The target is a bacterial STAS/SEC14 domain-containing protein, or possibly one domain of it: MLELIDIGNEKAVAYRLGGKITEDEMTLILSALKEKIENYGEVFIYQEIESFGGVEFDAIVDEIKFFFDVGISNITRIAVVTQKKWLHKIVDLESKLLKLKKIDMKSFSIDNKNKAIEFLKNK

The starting design is a 69-residue minibinder: QKLSQEQVIIALIGFNHFKIAEAYRKYKEDDDDDDDDDDDDDDDELEEKFDKAYDEYADLADEVLKLLQ

Modelled complex:
Amino acid sequence: MLELIDIGNEKAVAYRLGGKITEDEMTLILSALKEKIENYGEVFIYQEIESFGGVEFDAIVDEIKFFFDVGISNITRIAVVTQKKWLHKIVDLESKLLKLKKIDMKSFSIDNKNKAIEFLKNK
Amino acid sequence: QKLSQEQVIIALIGFNHFKIAEAYRKYKEDDDDDDDDDDDDDDDELEEKFDKAYDEYADLADEVLKLLQ
């Protein structure tokens, strides 16, 4: 389940995920990212993860191919909002890798959505 | 074919996402008896499986980060 949402930031792609992440859902996210990069030269990502039901293999393939083609240098900040402890651990690891390309990635609890939105504004 | 530092980072993150998808698939496969004797700690069991895969991945990622310096 994918729901695009509005957090009041025109450079952001913001969405809520639940259940299984499909290839079609990944394609919608990636298309939104490309549009923001083309329009503004950069993009912020706000991602709420309510539940996890798996990821289609082809969705992961599409993600890798997209970033191989487009690069990750135009992503400046990523906020991940979730109650899942294991997702916070994954974000911590991925943030170390992304910091090498000057991308700030951080996770927040559901109670701290406003802090996540402010994190994407205070650049 | 050589990969750029950026491509290596993308590949590592993508591999992490494959490990996450595989851990969930194994979790569902172990629990596909299709009965209702389920335990009350579903998130905890899934988290334990992810923790084991995460530890191996984190060690690999740290080694790769040293090589990318």

The site is largely helical and hydrophobic. Binder helix 1 runs from the target loop at G71–S73, past target F68, I64 and E94, to the target loop at F52–G54. After an acidic linker, binder helix 2 returns along target W86, K89, L93, L97 and L100.

All structures and outcomes here are computed predictions, not laboratory measurements. Each mutant changes the binder and is compared with the current lead, initially the starting design.

## Mutant 1

Binder E6 hydrogen-bonds to the backbone of target I72 and S73, Y24 lies against target F52–G54, and A58 grazes target L93. Could E6→I, Y24→W and A58→V weaken the interaction?

Yes, predicted binding weakens, and the changes are dropped. The mutant has no reliable placement on the target. Isoleucine cannot make glutamate's hydrogen bonds, but any of the three changes could be responsible.

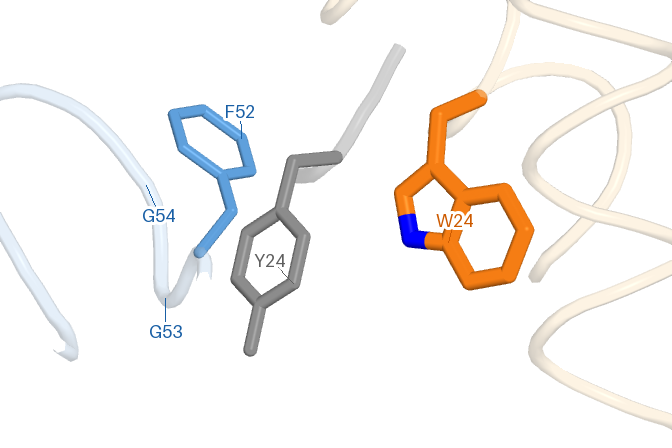
Y24→W, laid onto the earlier design's pose, with the old side chain in gray, the new one in orange and target F52, G53 and G54 in blue. Each close-up shows one of several predicted models, with close polar atoms joined by dashes; some don't hold up in repeat predictions, and the text doesn't count them.

## Mutant 2

E6→K reverses the charge beside target G71–S73, and N16→F replaces a hydrogen-bond partner of target E94. Before ordering this pair, would you expect it to hurt binding?

Yes, modelled binding suffers, and the lead stands. With no trustworthy pose, the cause is uncertain: lysine may be repelled by nearby target K101, or phenylalanine may crowd the interface.

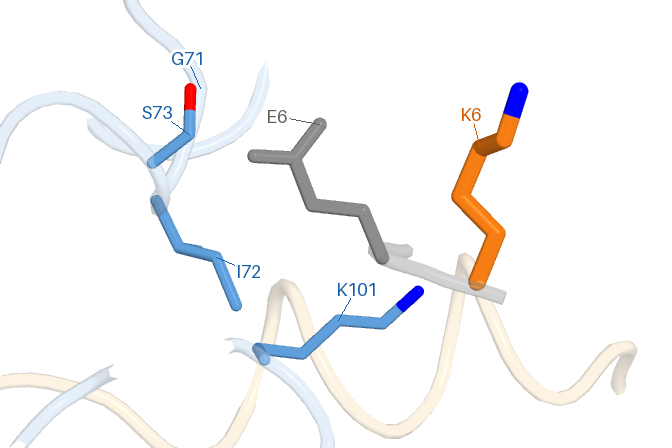
E6→K beside target G71, I72, S73 and K101.

## Mutant 3

Binder Y54 rests on target K89 and L93 and hydrogen-bonds to the K89 backbone. True or false: Y54→F strengthens binding?

False; predicted binding is essentially unchanged, so tyrosine stays. Phenylalanine meets target W86, K89 and I90, suggesting that ring packing can make up for the missing hydroxyl.

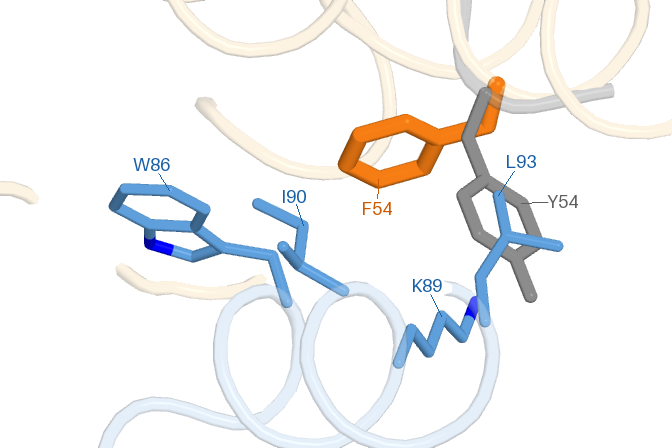
Y54→F among target W86, K89, I90 and L93.

## Mutant 4

Binder F18 touches target F57, I60 and I64, Y24 covers target F52–G54, and L68 meets target L100. Could F18→M, Y24→S and L68→A loosen the interaction?

Unlikely; it is predicted to stay similar, and the lead is retained. M18 keeps target F57 and I60, S24 only brushes target W86, and A68 still reaches target L100. Binder Y57 gains a hydrogen bond to target E94, and binder A58 settles on target L93, which may offset the lost packing.

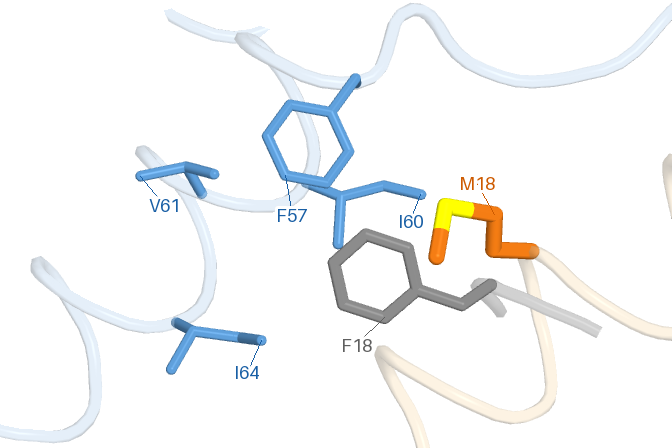
F18→M with target F57, I60, V61 and I64.

## Mutant 5

Y24→L alone puts a branched aliphatic side chain in place of the ring against target F52–G54. Does it hurt binding?

Yes, computed binding suffers, and tyrosine stays. No dependable pose emerges. A flat ring may suit this glycine-rich loop better than leucine does, although serine was tolerated alongside other changes in mutant 4, so losing the ring cannot be the whole explanation.

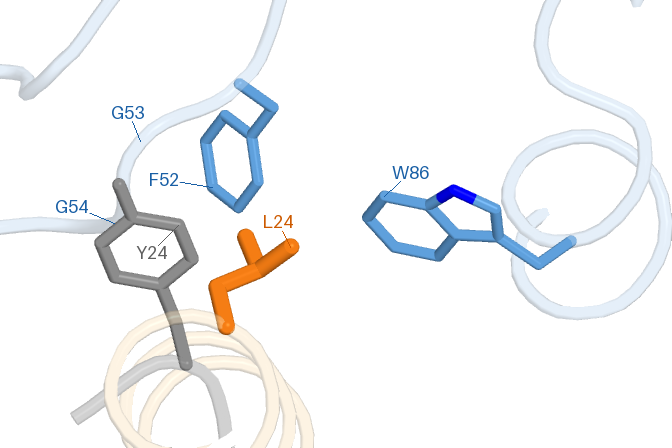
Y24→L near target F52, G53, G54 and W86.

## Mutant 6

Near the end of helix 2, binder L65 contacts target L97 and L100. True or false: L65→Y strengthens binding?

True, predicted binding improves, and this becomes the current lead. Tyrosine leans on target L100 and leaves L97. Its broad ring may cover this edge of the site well, but the contacts do not explain the gain.

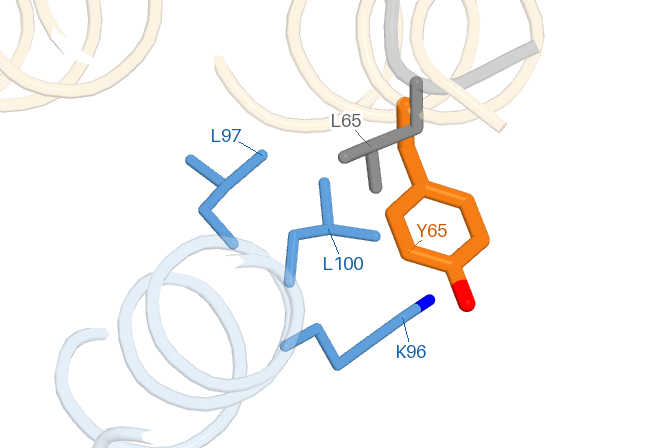
L65→Y beside target K96, L97 and L100.

## Mutant 7

Midway along helix 1, binder N16 hydrogen-bonds to target E94. Could N16→I weaken the interaction?

Unlikely; it is expected to stay similar, and asparagine remains. Isoleucine lies against target I90 and L93, apparently trading a polar contact for hydrophobic packing of similar worth.

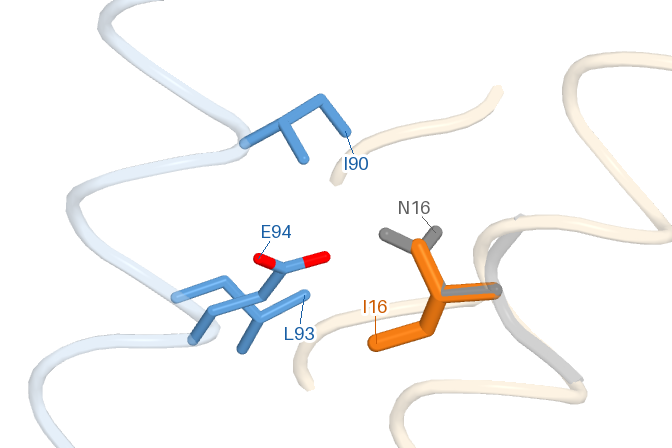
N16→I with target I90, L93 and E94.

## Mutant 8

Binder E22 on helix 1 scarcely reaches target F57, and binder A58 on helix 2 skims target L93. Would E22→W with A58→E cost any binding?

Yes, modelled binding suffers, and neither is kept. Yet W22 now presses on target F57, as does binder R25, and E58 meets target L93. Placing a carboxylate beside leucine may be costly, though the tryptophan could equally be at fault. Added contact does not guarantee a better design.

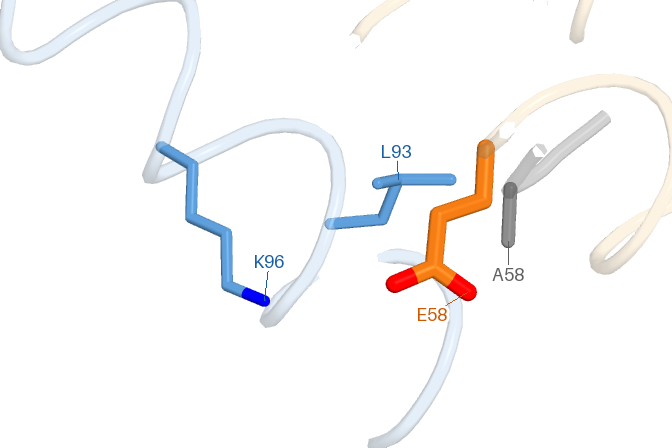
A58→E near target L93 and K96.

## Mutant 9

Binder E6 holds the backbone of target I72 and S73, A58 grazes target L93, and Y65 rests on target L100. True or false: E6→Q, A58→I and Y65→R strengthen binding?

False; predicted binding gets far weaker, and the lead stands. No credible pose is available to interpret. As in mutants 1 and 2, position 6 loses its negative charge, a suggestive pattern, though other changes accompany it each time.

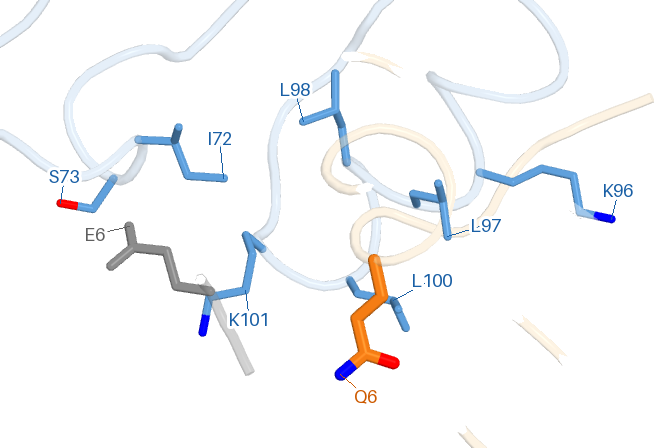
E6→Q, laid onto the earlier design's pose, with target residues including I72, S73 and K101.

## Mutant 10

Binder Q7 touches target F68, while binder I20 nestles among target F52, W86 and I90. Could Q7→L and I20→H weaken the interaction?

Yes, they are predicted to weaken it, and both are discarded. The binder's placement becomes uncertain. Polar histidine plausibly fits that hydrophobic cluster poorly, but its effect cannot be separated from that of Q7→L.

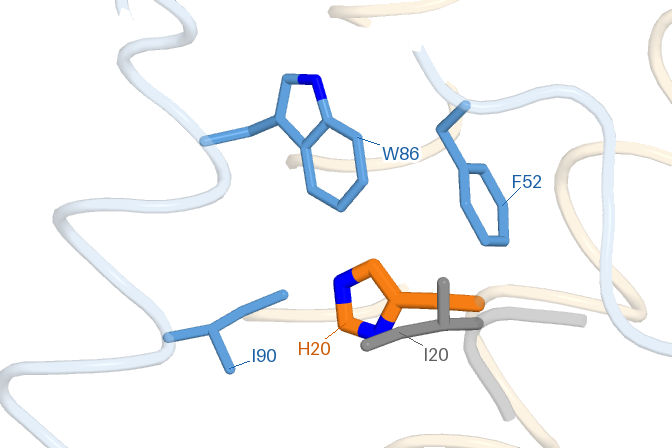
I20→H among target F52, W86 and I90.

## Mutant 11

Binder A61 on helix 2 sits against target L93. Before A61→T goes on an order sheet, does it hurt binding?

No, it actually helps in the prediction, giving a new lead. Threonine keeps target L93 and also reaches L97, so its slightly larger side chain probably fills space that alanine leaves open.

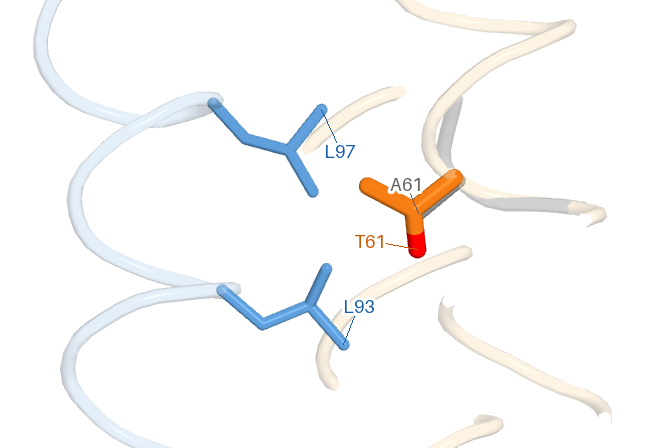
A61→T beside target L93 and L97.

## Mutant 12

In the current lead, Y24 covers target F52–G54, and Y65 touches target K96 and L100. True or false: Y24→K with Y65→I strengthens binding?

False; computed binding gets weaker, and the pair is dropped. K24 keeps target F52 and G53 but loses G54, while I65 meets target K96 and L97. Binder D41 also loses its hydrogen bond to target F52 and its salt bridge to target K84. A poorer fit around the target's F52 loop is plausible, though neither change is isolated.

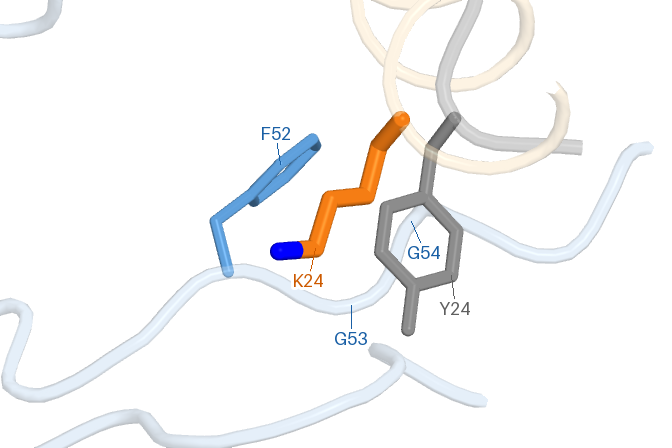
Y24→K against target F52, G53 and G54.

## Mutant 13

Binder H17 touches target I60 and hydrogen-bonds to target E63 and E94, while binder E47 only brushes target K85 and W86. Could H17→K and E47→D weaken the interaction?

Unlikely; they are predicted to strengthen it, and both enter the lead. K17 keeps target I60 and forms a salt bridge with target E63, D47 stays peripheral, and binder Y57 gains a hydrogen bond to target E94. Charge pairing is an appealing explanation, but the two changes share the result.

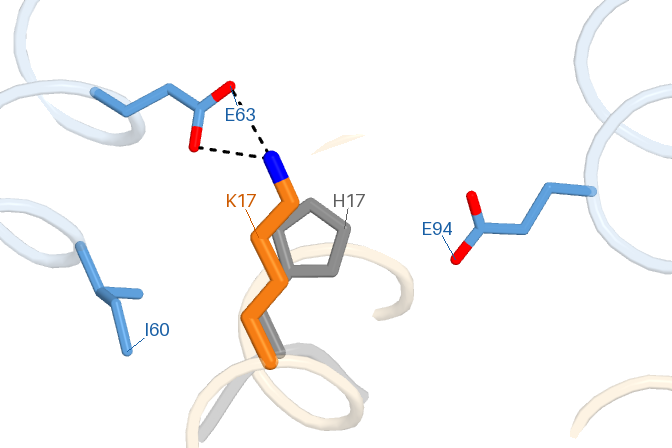
H17→K with target I60, E63 and E94.

## Mutant 14

Binder E6 engages target G71–S73, D59 has no lasting target contact, and Y65 now lies on target K96, L97 and L100. Do E6→D, D59→P and Y65→I hurt binding?

No, together they help predicted binding, and all are carried forward. D6 keeps a backbone hydrogen bond to target I72 and adds a salt bridge to target K101. I65 contacts target K96 and L97, and binder A11 gains target F68. P59 stays off the interface, and proline usually strains a helix. The shorter acid may suit its surroundings, but no change earns the credit alone.

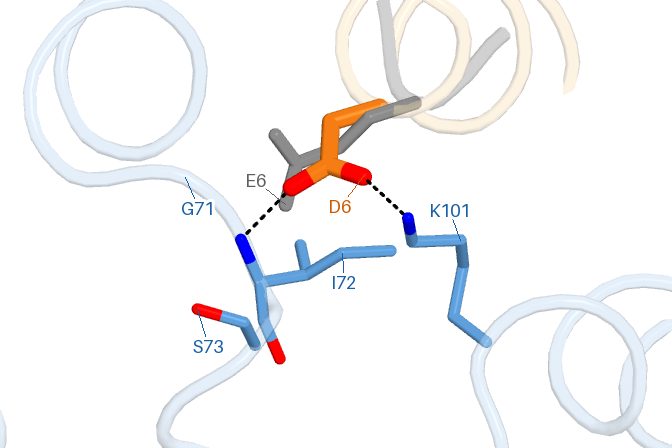
E6→D beside target G71, I72, S73 and K101.

## Mutant 15

On binder helix 1, L12 touches target L97, I13 meets target E94, L97 and L98, and I20 contacts target F52, W86 and I90. True or false: L12→T, I13→M and I20→V strengthen binding?

True, modelled binding improves, and this becomes the current lead. T12 retains target L97, M13 retains target E94 and L98, and V20 retains target F52 and W86. Binder N16 regains its hydrogen bond to target E94. The trio may let the helix seat more comfortably, although the contacts offer no clear cause.

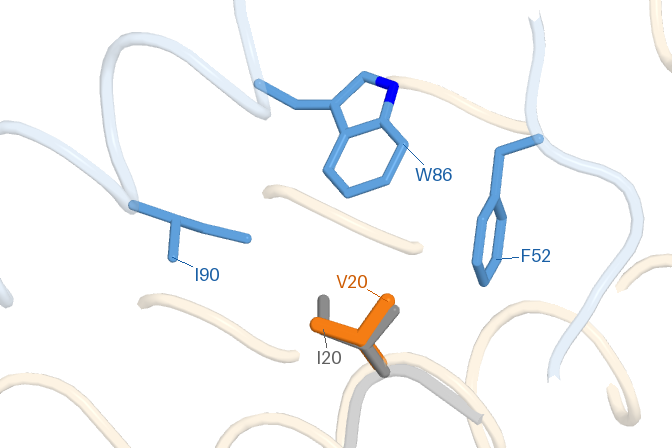
I20→V among target F52, W86 and I90.

## Mutant 16

Binder I10 is tucked among target I64, F67, F68 and I72, and binder A58 now rests on target L93. Could I10→V and A58→K weaken the interaction?

Unlikely; predicted binding stays similar, and the lead is unchanged. V10 loses target I72, while K58 keeps target L93, perhaps through its hydrocarbon stem. Binder Q7 gains a backbone hydrogen bond to target F68, and binder D62 loses its salt bridge to target K96, so gains and losses may cancel.

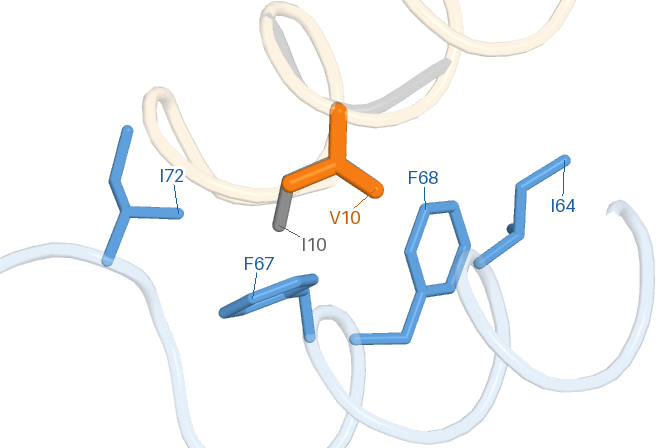
I10→V among target I64, F67, F68 and I72.

## Mutant 17

I10→V alone trims the side chain lying against target I64, F67, F68 and I72. Does that hurt binding?

No, it is essentially neutral in the prediction, and isoleucine stays. Valine again gives up target I72 but keeps the rest of the pocket, while binder D6 picks up target G71. The comparison suggests that A58→K also has little effect.

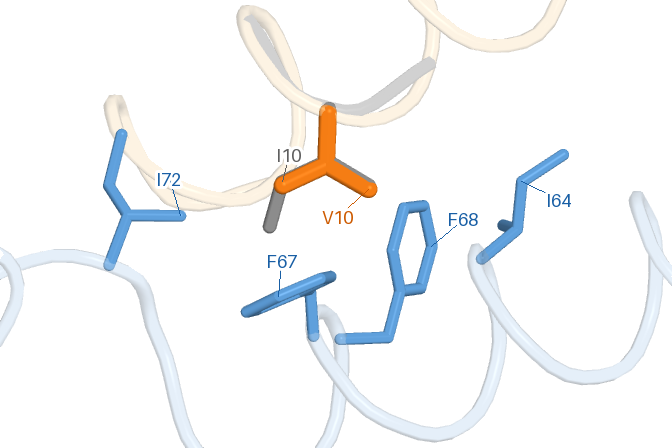
I10→V with target I64, F67, F68 and I72.

## What the predictions favor

The best design is mutant 15, predicted to be far better than the start: QKLSQDQVIIATMGFNKFKVAEAYRKYKEDDDDDDDDDDDDDDDELDEKFDKAYDEYAPLTDEVIKLLQ

It carries E6→D, L12→T, I13→M, H17→K, I20→V, E47→D, D59→P, A61→T and L65→I.

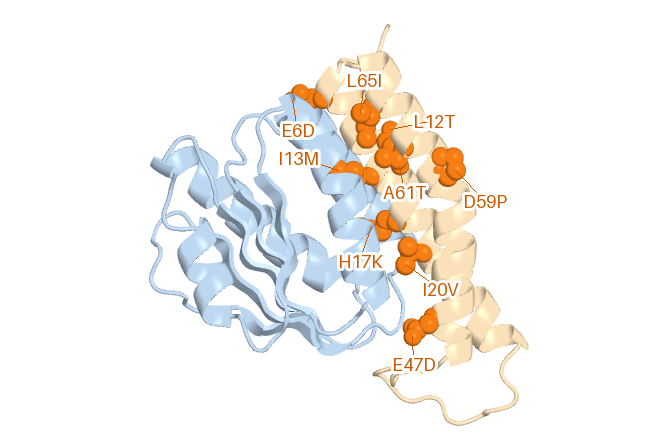
The whole final complex, with the target in pale blue, the binder in pale orange and side chains that differ from the start as orange spheres.

The predictions favor a hydrophobic face on binder helix 1: isoleucine or valine at 10 for target I64, F67 and F68, a nonpolar residue at 13 for target L98 and at 18 for target F57 and I60, and a compact aliphatic one at 20 for target F52 and W86. Tyrosine is the best-supported choice at 24, against target F52–G54. Combined changes also point to an acid at binder position 6, near target I72 and K101, and lysine at 17, opposite target E63.

On binder helix 2, they favor aromatic rings at 50, 54 and 57 along target W86–L93, and threonine over alanine at 61. At 65, tyrosine improves on leucine, and isoleucine serves in the best design.

The clearest thing to avoid is leucine at binder position 24. Losing the acid at 6, histidine at 20, tryptophan or lysine at 24, and E22→W paired with A58→E also warrant caution, though each appears only in mutants with several changes.